A phenylalanine on one strand of the target, a MoaD/ThiS family protein from a Chloroflexota bacterium, offers a binder an aromatic surface, with a histidine, a leucine and an acidic loop nearby. An 80-residue minibinder meets this site with its second and third helices. All structures and binding outcomes here are computational estimates, and none has been measured.

Target: MVVEVRVEVHLARGLRVHVEAPDRVVVSGASAREAIDDLIRLHPALGKFVLDDARRLRRHVNIFINDEQLCDRDQLSDQVSDGDRIHILPAVSGGTSEDNQGLRSDHD

Starting binder: PPEKIDWESFKRRVRAVSRSPTAERFLRFLKKILDFKAGGSEESRQKFRRYLQLLKILSEGLEGELKDLFMEAVRILEQQ

A model of the two together, with the target as the first chain:
Amino acid sequence: MVVEVRVEVHLARGLRVHVEAPDRVVVSGASAREAIDDLIRLHPALGKFVLDDARRLRRHVNIFINDEQLCDRDQLSDQVSDGDRIHILPAVSGGTSEDNQGLRSDHD
Amino acid sequence: PPEKIDWESFKRRVRAVSRSPTAERFLRFLKKILDFKAGGSEESRQKFRRYLQLLKILSEGLEGELKDLFMEAVRILEQQ
Repeated sequence: MVVEVRVEVHLARGLRVHVEAPDRVVVSGASAREAIDDLIRLHPALGKFVLDDARRLRRHVNIFINDEQLCDRDQLSDQVSDGDRIHILPAVSGGTSEDNQGLRSDHD
Repeated sequence: PPEKIDWESFKRRVRAVSRSPTAERFLRFLKKILDFKAGGSEESRQKFRRYLQLLKILSEGLEGELKDLFMEAVRILEQQ
């Protein structure tokens, strides 16, 4: 018997305007860390958009596993089960676009 | 003046359209969002915005009258 943990990652439109990627990606992993690492393997451009240099979830990114907010933004240790859904969303700014500073192209 | 969602009235409207597990799941999710809105703290306001964003995405995948009701709720809450 082969046990496979497959998770469907849903990428919000607000995320995809900054990075070319499909709206849904099937990945493998038993934790959010493993699922996100597999996602980035398949779509490397998402790496710097989703994770910071310390590989923690960026402050401007939200992750939900099914209908609950990810608990561990630092280690992404939250567990996932076969058939779970992960939603990755950009954070919503309350009146400014300053929260997307890391996505701007800056040649100064 | 901003529109508001009356939870009991909205819940009745949804249940008149559907008693499916999907409808009940969406009602539970919306209730959570309304509770965050009522919480008043900065943490609750951040959760309100985060969960509302997810509700919008999920509701776009609904069909028929159920979709119309939840997209209405999203529109109203986005005005908050």

Each step is compared with the parent sequence, the best design so far. Residues belong to the binder unless identified as the target's.

## Step 1: Positions 49 and 54

What happens with lysine in place of Arg49 and valine in place of Leu54, both on helix 3?

Result: The variant ranks far worse and cannot be placed confidently. Arg49 has no steady contact, whereas Leu54 rests against target Phe64 and His87. Valine may be too short, though neither substitution is tested alone.

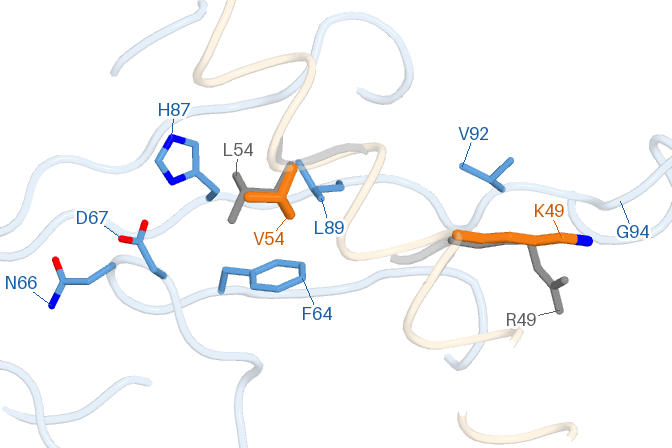
Valine in place of Leu54 and lysine in place of Arg49, laid onto the parent's pose near target Phe64 and His87, with old side chains gray, new ones orange and target residues blue. Each close-up shows one of several predicted models, with close polar atoms joined by dashes; the discussion ignores those that don't recur across predictions.

## Step 2: Position 57

How does serine in place of Ile57, on helix 3, fare?

Result: It is predicted to weaken binding greatly, and no reliable pose emerges. Ile57 lies against target Leu89, a hydrophobic contact that small, polar serine probably cannot supply.

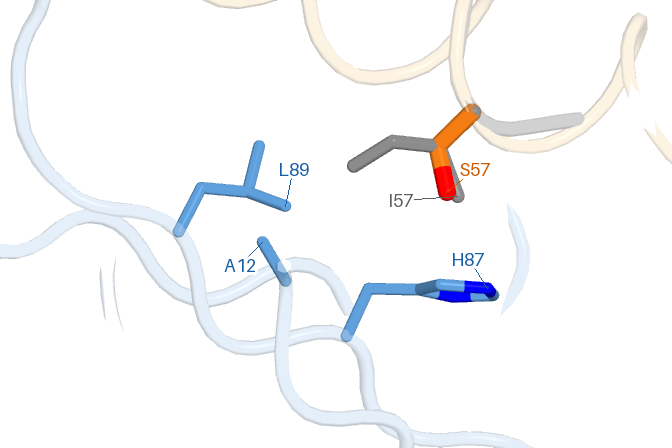
Serine in place of Ile57, overlaid on the parent's pose near target Leu89.

## Step 3: Positions 25 and 54

What about glutamate in place of Arg25, on helix 2, with arginine in place of Leu54?

Result: The pair ranks far worse, with its placement uncertain. Glutamate could repel target Asp67, the salt-bridge partner of Arg25, while arginine brings charge to the nonpolar contact with target Phe64. Either could be responsible.

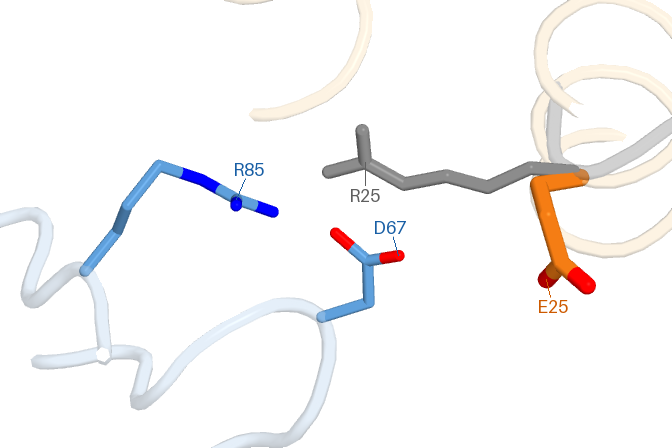
Glutamate in place of Arg25, overlaid on the parent's pose near target Asp67 and Arg85.

## Step 4: Position 32

What does alanine in place of Lys32, on helix 2, do?

Result: Predicted binding weakens sharply, leaving no dependable pose. Alanine cannot form lysine's salt bridge with target Glu68, which suggests that this charge pair helps anchor the helix.

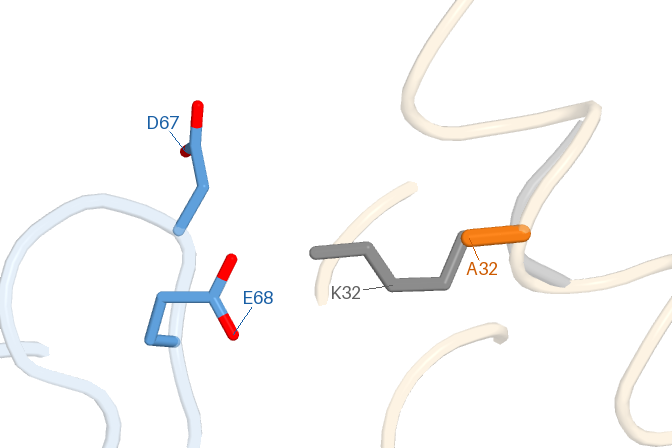
Alanine in place of Lys32, overlaid on the parent's pose near target Glu68.

## Step 5: Position 54

How does glutamate in place of Leu54 compare?

Result: It ranks far worse and finds no convincing fit. Burying a carboxylate where leucine covers target Phe64 and His87, close to the acidic loop, is probably costly.

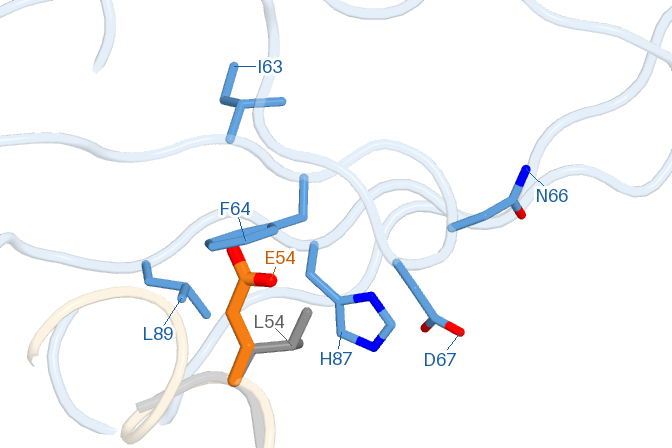
Glutamate in place of Leu54, overlaid on the parent's pose near target Phe64, Asp67 and His87.

## Step 6: Position 58

What follows from phenylalanine in place of Leu58, on helix 3?

Result: Binding is predicted to weaken greatly, and the pose is unresolved. Leu58 sits against target His87, where a larger, rigid ring may not fit.

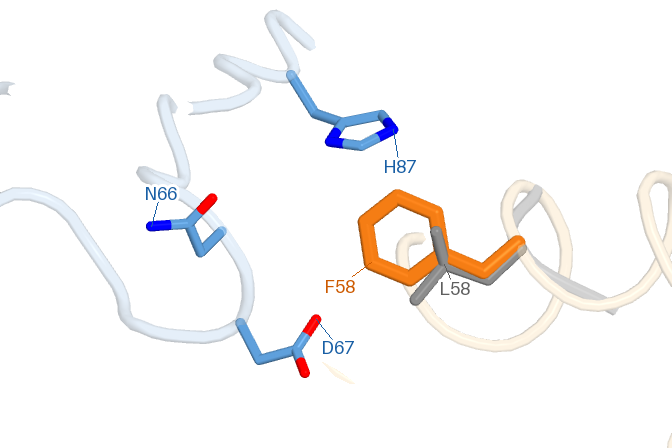
Phenylalanine in place of Leu58, overlaid on the parent's pose near target His87.

## Step 7: Position 53

Does glutamate in place of Gln53, on helix 3, help or hinder?

Result: It ranks worse, without a trustworthy pose. Gln53 contacts target Leu89 and Val92 and hydrogen-bonds to the backbone of target Pro90. Glutamate has a similar shape, but its charge may suit these nonpolar neighbors poorly, and it cannot donate a hydrogen bond.

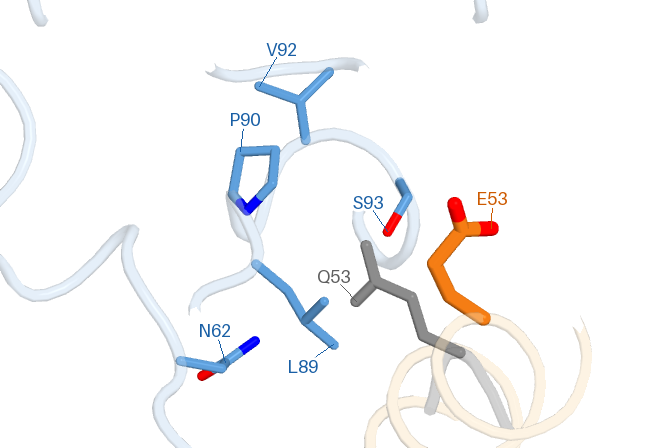
Glutamate in place of Gln53, near target Leu89, Pro90 and Val92.

## Step 8: Positions 29 and 54

What comes of tyrosine in place of Phe29, on helix 2, and glutamine in place of Leu54?

Result: The variant ranks far worse and has no clear placement. Both substitutions add polarity, one where Phe29 meets target Asp67, the other beside target Phe64. Their effects cannot be separated.

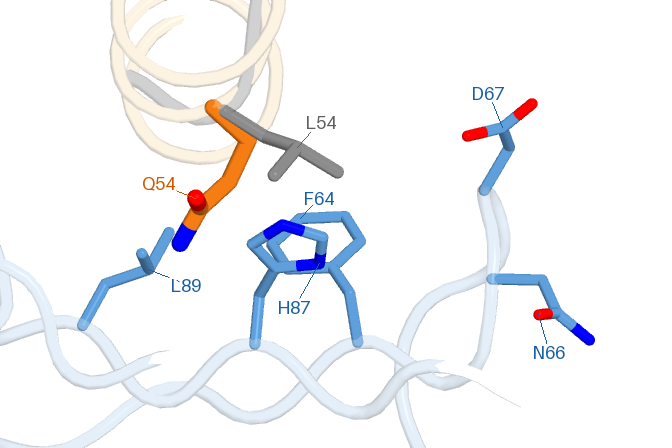
Glutamine in place of Leu54, overlaid on the parent's pose near target Phe64 and His87.

## Step 9: Positions 50 and 54

What happens with aspartate in place of Arg50 and tyrosine in place of Leu54, both on helix 3?

Result: The pair is predicted to strengthen binding greatly, and both enter the parent sequence. Where Arg50 leans on target Asn62, Asp50 contacts and hydrogen-bonds to target Gln69. Tyr54 keeps leucine's contacts, reaches target Leu89 and Asp67, and hydrogen-bonds to target Asp67 and His87. A ring tipped with a hydroxyl seems suited to this nonpolar patch with polar edges, although the gain belongs to the pair.

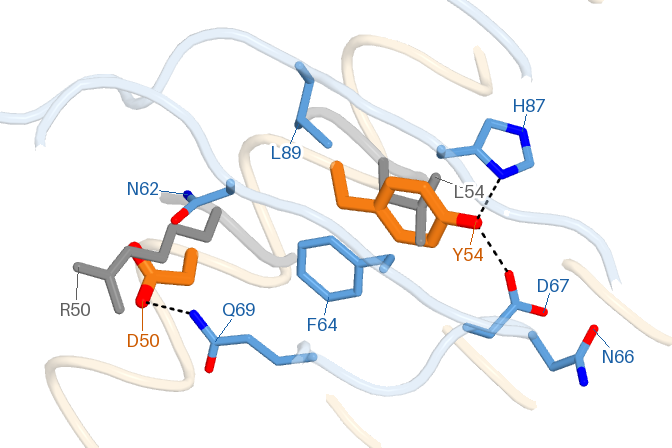
Tyrosine in place of Leu54 and aspartate in place of Arg50, near target Phe64, Asp67, Gln69 and His87.

## Step 10: Positions 51 and 53

How does helix 3 respond to valine in place of Tyr51 and leucine in place of Gln53?

Result: The design ranks far worse, and its pose becomes unreliable. Tyr51 covers target Phe64 and Gln69, hydrogen-bonding to the latter's backbone and to target Glu68. Valine lacks both ring and hydroxyl, but altering Gln53, which touches target Val92, may also contribute.

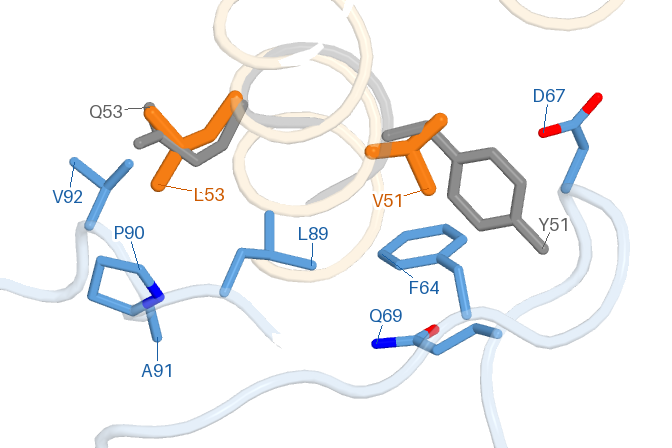
Valine in place of Tyr51 and leucine in place of Gln53, overlaid on the parent's pose near target Phe64, Gln69 and Val92.

## Step 11: Position 5

What does valine in place of Ile5, in a loop, do?

Result: It ranks better and is carried forward. Neither residue touches the target steadily. Elsewhere, Tyr51 loses its hydrogen bond to target Glu68, and Ile57 its contact with target Ala12. The contacts do not explain the gain.

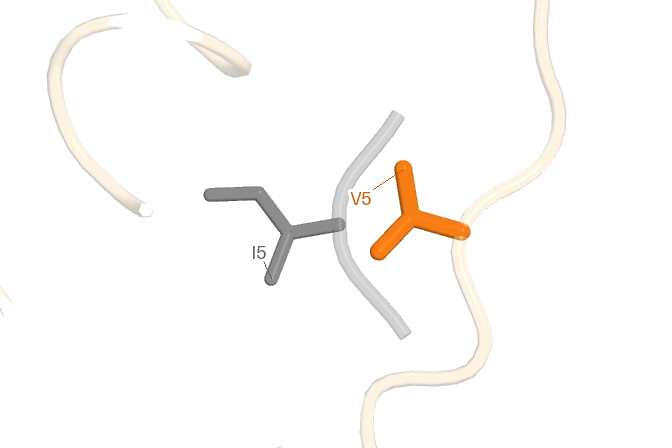
Valine in place of Ile5, with no target residue close enough to draw.

## Step 12: Position 54

How does histidine in place of Tyr54 fare?

Result: It is predicted to weaken binding. His54 still meets target Phe64 and His87, but loses both hydrogen bonds and the contacts with target Asp67 and Leu89. Tyrosine's longer reach appears to matter.

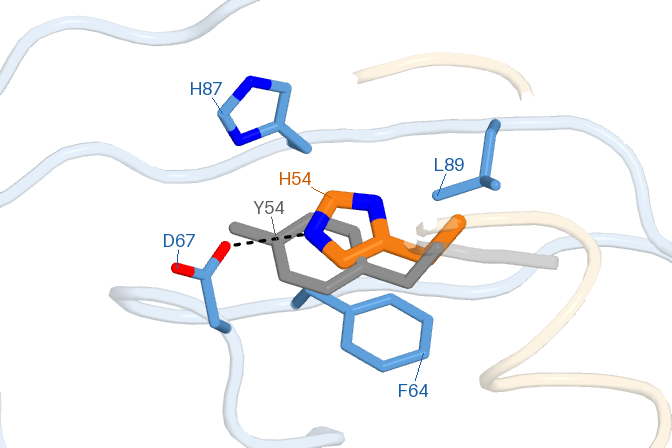
Histidine in place of Tyr54, near target Phe64, Asp67, His87 and Leu89.

## Step 13: Positions 51 and 58

What about arginine in place of Tyr51 with proline in place of Leu58?

Result: This ranks far worse, yielding no credible pose. Arginine removes the ring lying against target Phe64, while proline may distort helix 3 beside target His87. Either could account for the drop.

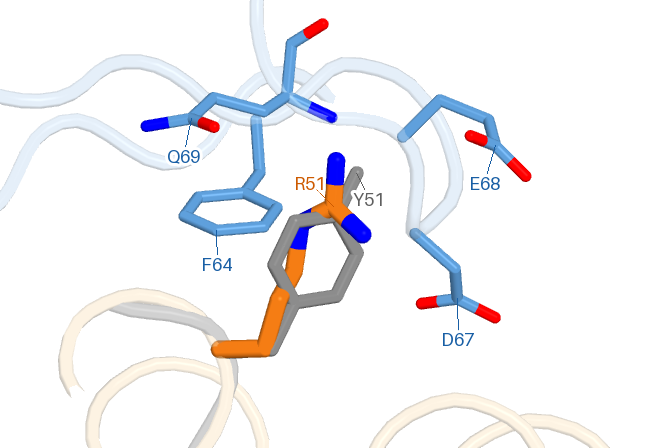
Arginine in place of Tyr51, overlaid on the parent's pose near target Phe64 and Gln69.

## Step 14: Positions 50 and 57

What follows from histidine in place of Asp50 and leucine in place of Ile57?

Result: Predicted binding weakens. In this parent, Asp50 hydrogen-bonds to target Asn62 and Gln69; His50 keeps only the latter bond, and Lys47 loses its own to target Gln69. Leu57 adds contact with target Ala12, and Tyr51 regains its bond to target Glu68, apparently without making up the loss.

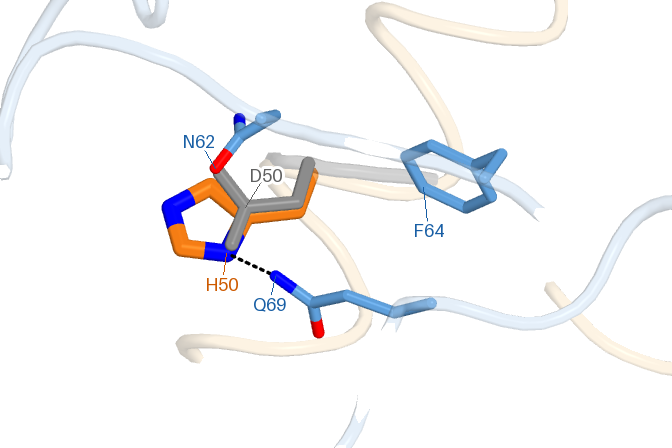
Histidine in place of Asp50, near target Asn62 and Gln69.

## Step 15: Positions 7 and 29

What comes of tyrosine in place of Trp7, on helix 1, and leucine in place of Phe29?

Result: The variant ranks better and becomes the parent sequence. Position 7 has no steady target contact either way, and Leu29 rests on target Asp67 as phenylalanine does, so the contacts leave the gain unexplained.

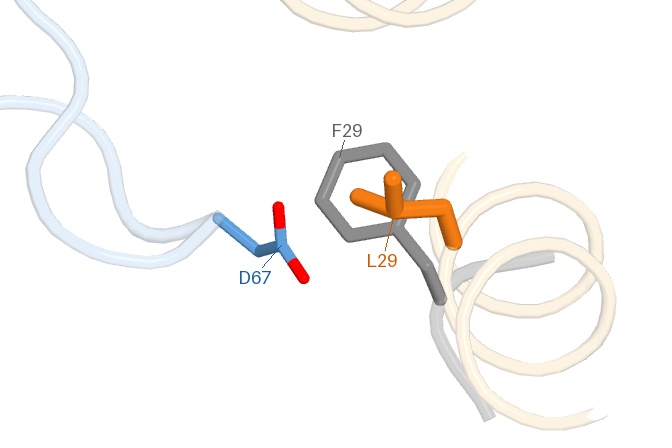
Leucine in place of Phe29, near target Asp67.

## Step 16: Positions 46 and 54

How do isoleucine in place of Gln46, on helix 3, and histidine in place of Tyr54 compare?

Result: Together they rank worse. Position 46 loses a glancing contact with target Gly94. His54 keeps the hydrogen bond to target Asp67, and Tyr51 gains contact with target Glu68, but positions 53 and 54 both lose target Leu89, a plausible cost.

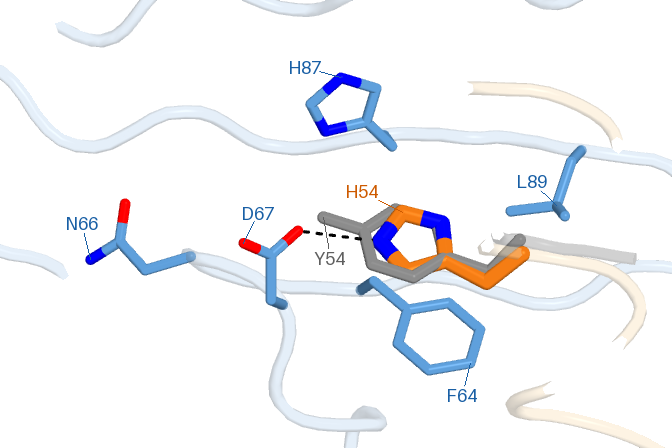
Histidine in place of Tyr54, near target Asp67, His87 and Leu89.

## Step 17: Positions 54 and 57

What if histidine in place of Tyr54 accompanies threonine in place of Ile57?

Result: The combination is predicted to weaken binding. His54 falls short of target Leu89, and Thr57 only grazes target Leu89 and Ala12. Both may leave this hydrophobic spot poorly covered.

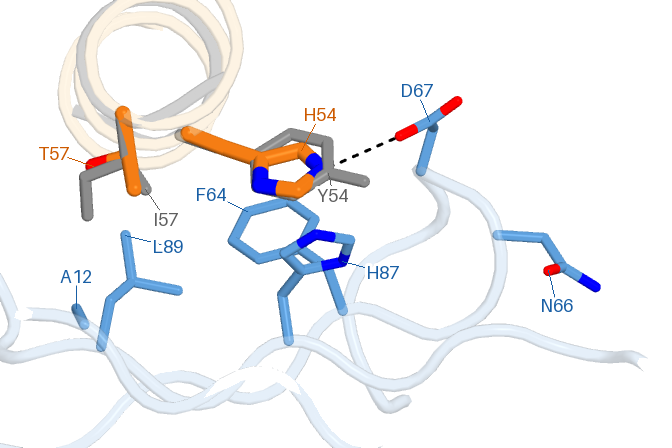
Histidine in place of Tyr54 and threonine in place of Ile57, near target Ala12, Phe64 and Leu89.

## Step 18: Positions 49 and 57

What happens with asparagine in place of Arg49 and valine in place of Ile57?

Result: The ranking is essentially unchanged, and the parent sequence stays. Position 49 loses only faint contacts with target Ser93 and Gly94. Val57 meets target Leu89 and Ala12, suggesting that a smaller hydrophobic residue can serve.

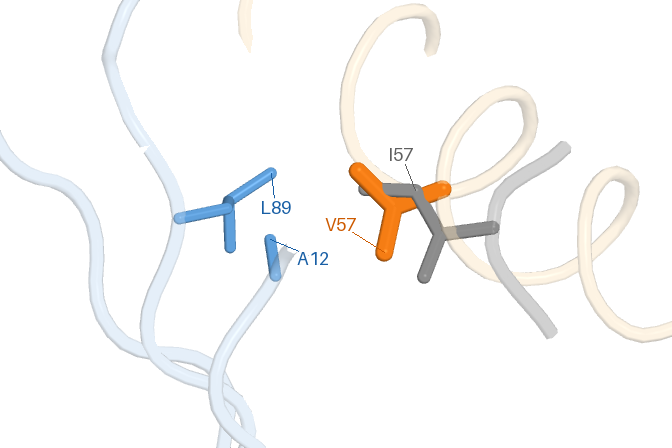
Valine in place of Ile57, near target Ala12 and Leu89.

## What the predictions favor

The best design comes from step 15 and ranks far better than the start, carrying Val5, Tyr7, Leu29, Asp50 and Tyr54.

Final binder: PPEKVDYESFKRRVRAVSRSPTAERFLRLLKKILDFKAGGSEESRQKFRDYLQYLKILSEGLEGELKDLFMEAVRILEQQ

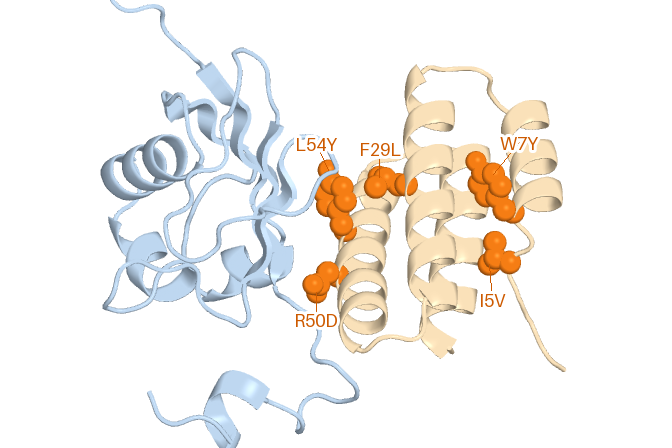
The final complex, with the target pale blue, the binder pale orange and side chains that differ from the start as orange spheres.

The predictions favor tyrosines at binder positions 51 and 54, covering target Phe64 while hydrogen-bonding to the acidic loop. Around them, they favor isoleucine or valine at 57 against target Leu89, leucine at 58 against target His87, neutral glutamine at 53, and aspartate at 50 bonding to target Asn62 and Gln69. On helix 2, positively charged Arg25 and Lys32 pair with target Asp67 and Glu68.

They argue against charged or shorter side chains at 54, small polar ones at 57, phenylalanine at 58, glutamate at 53, and removing the charge at 32.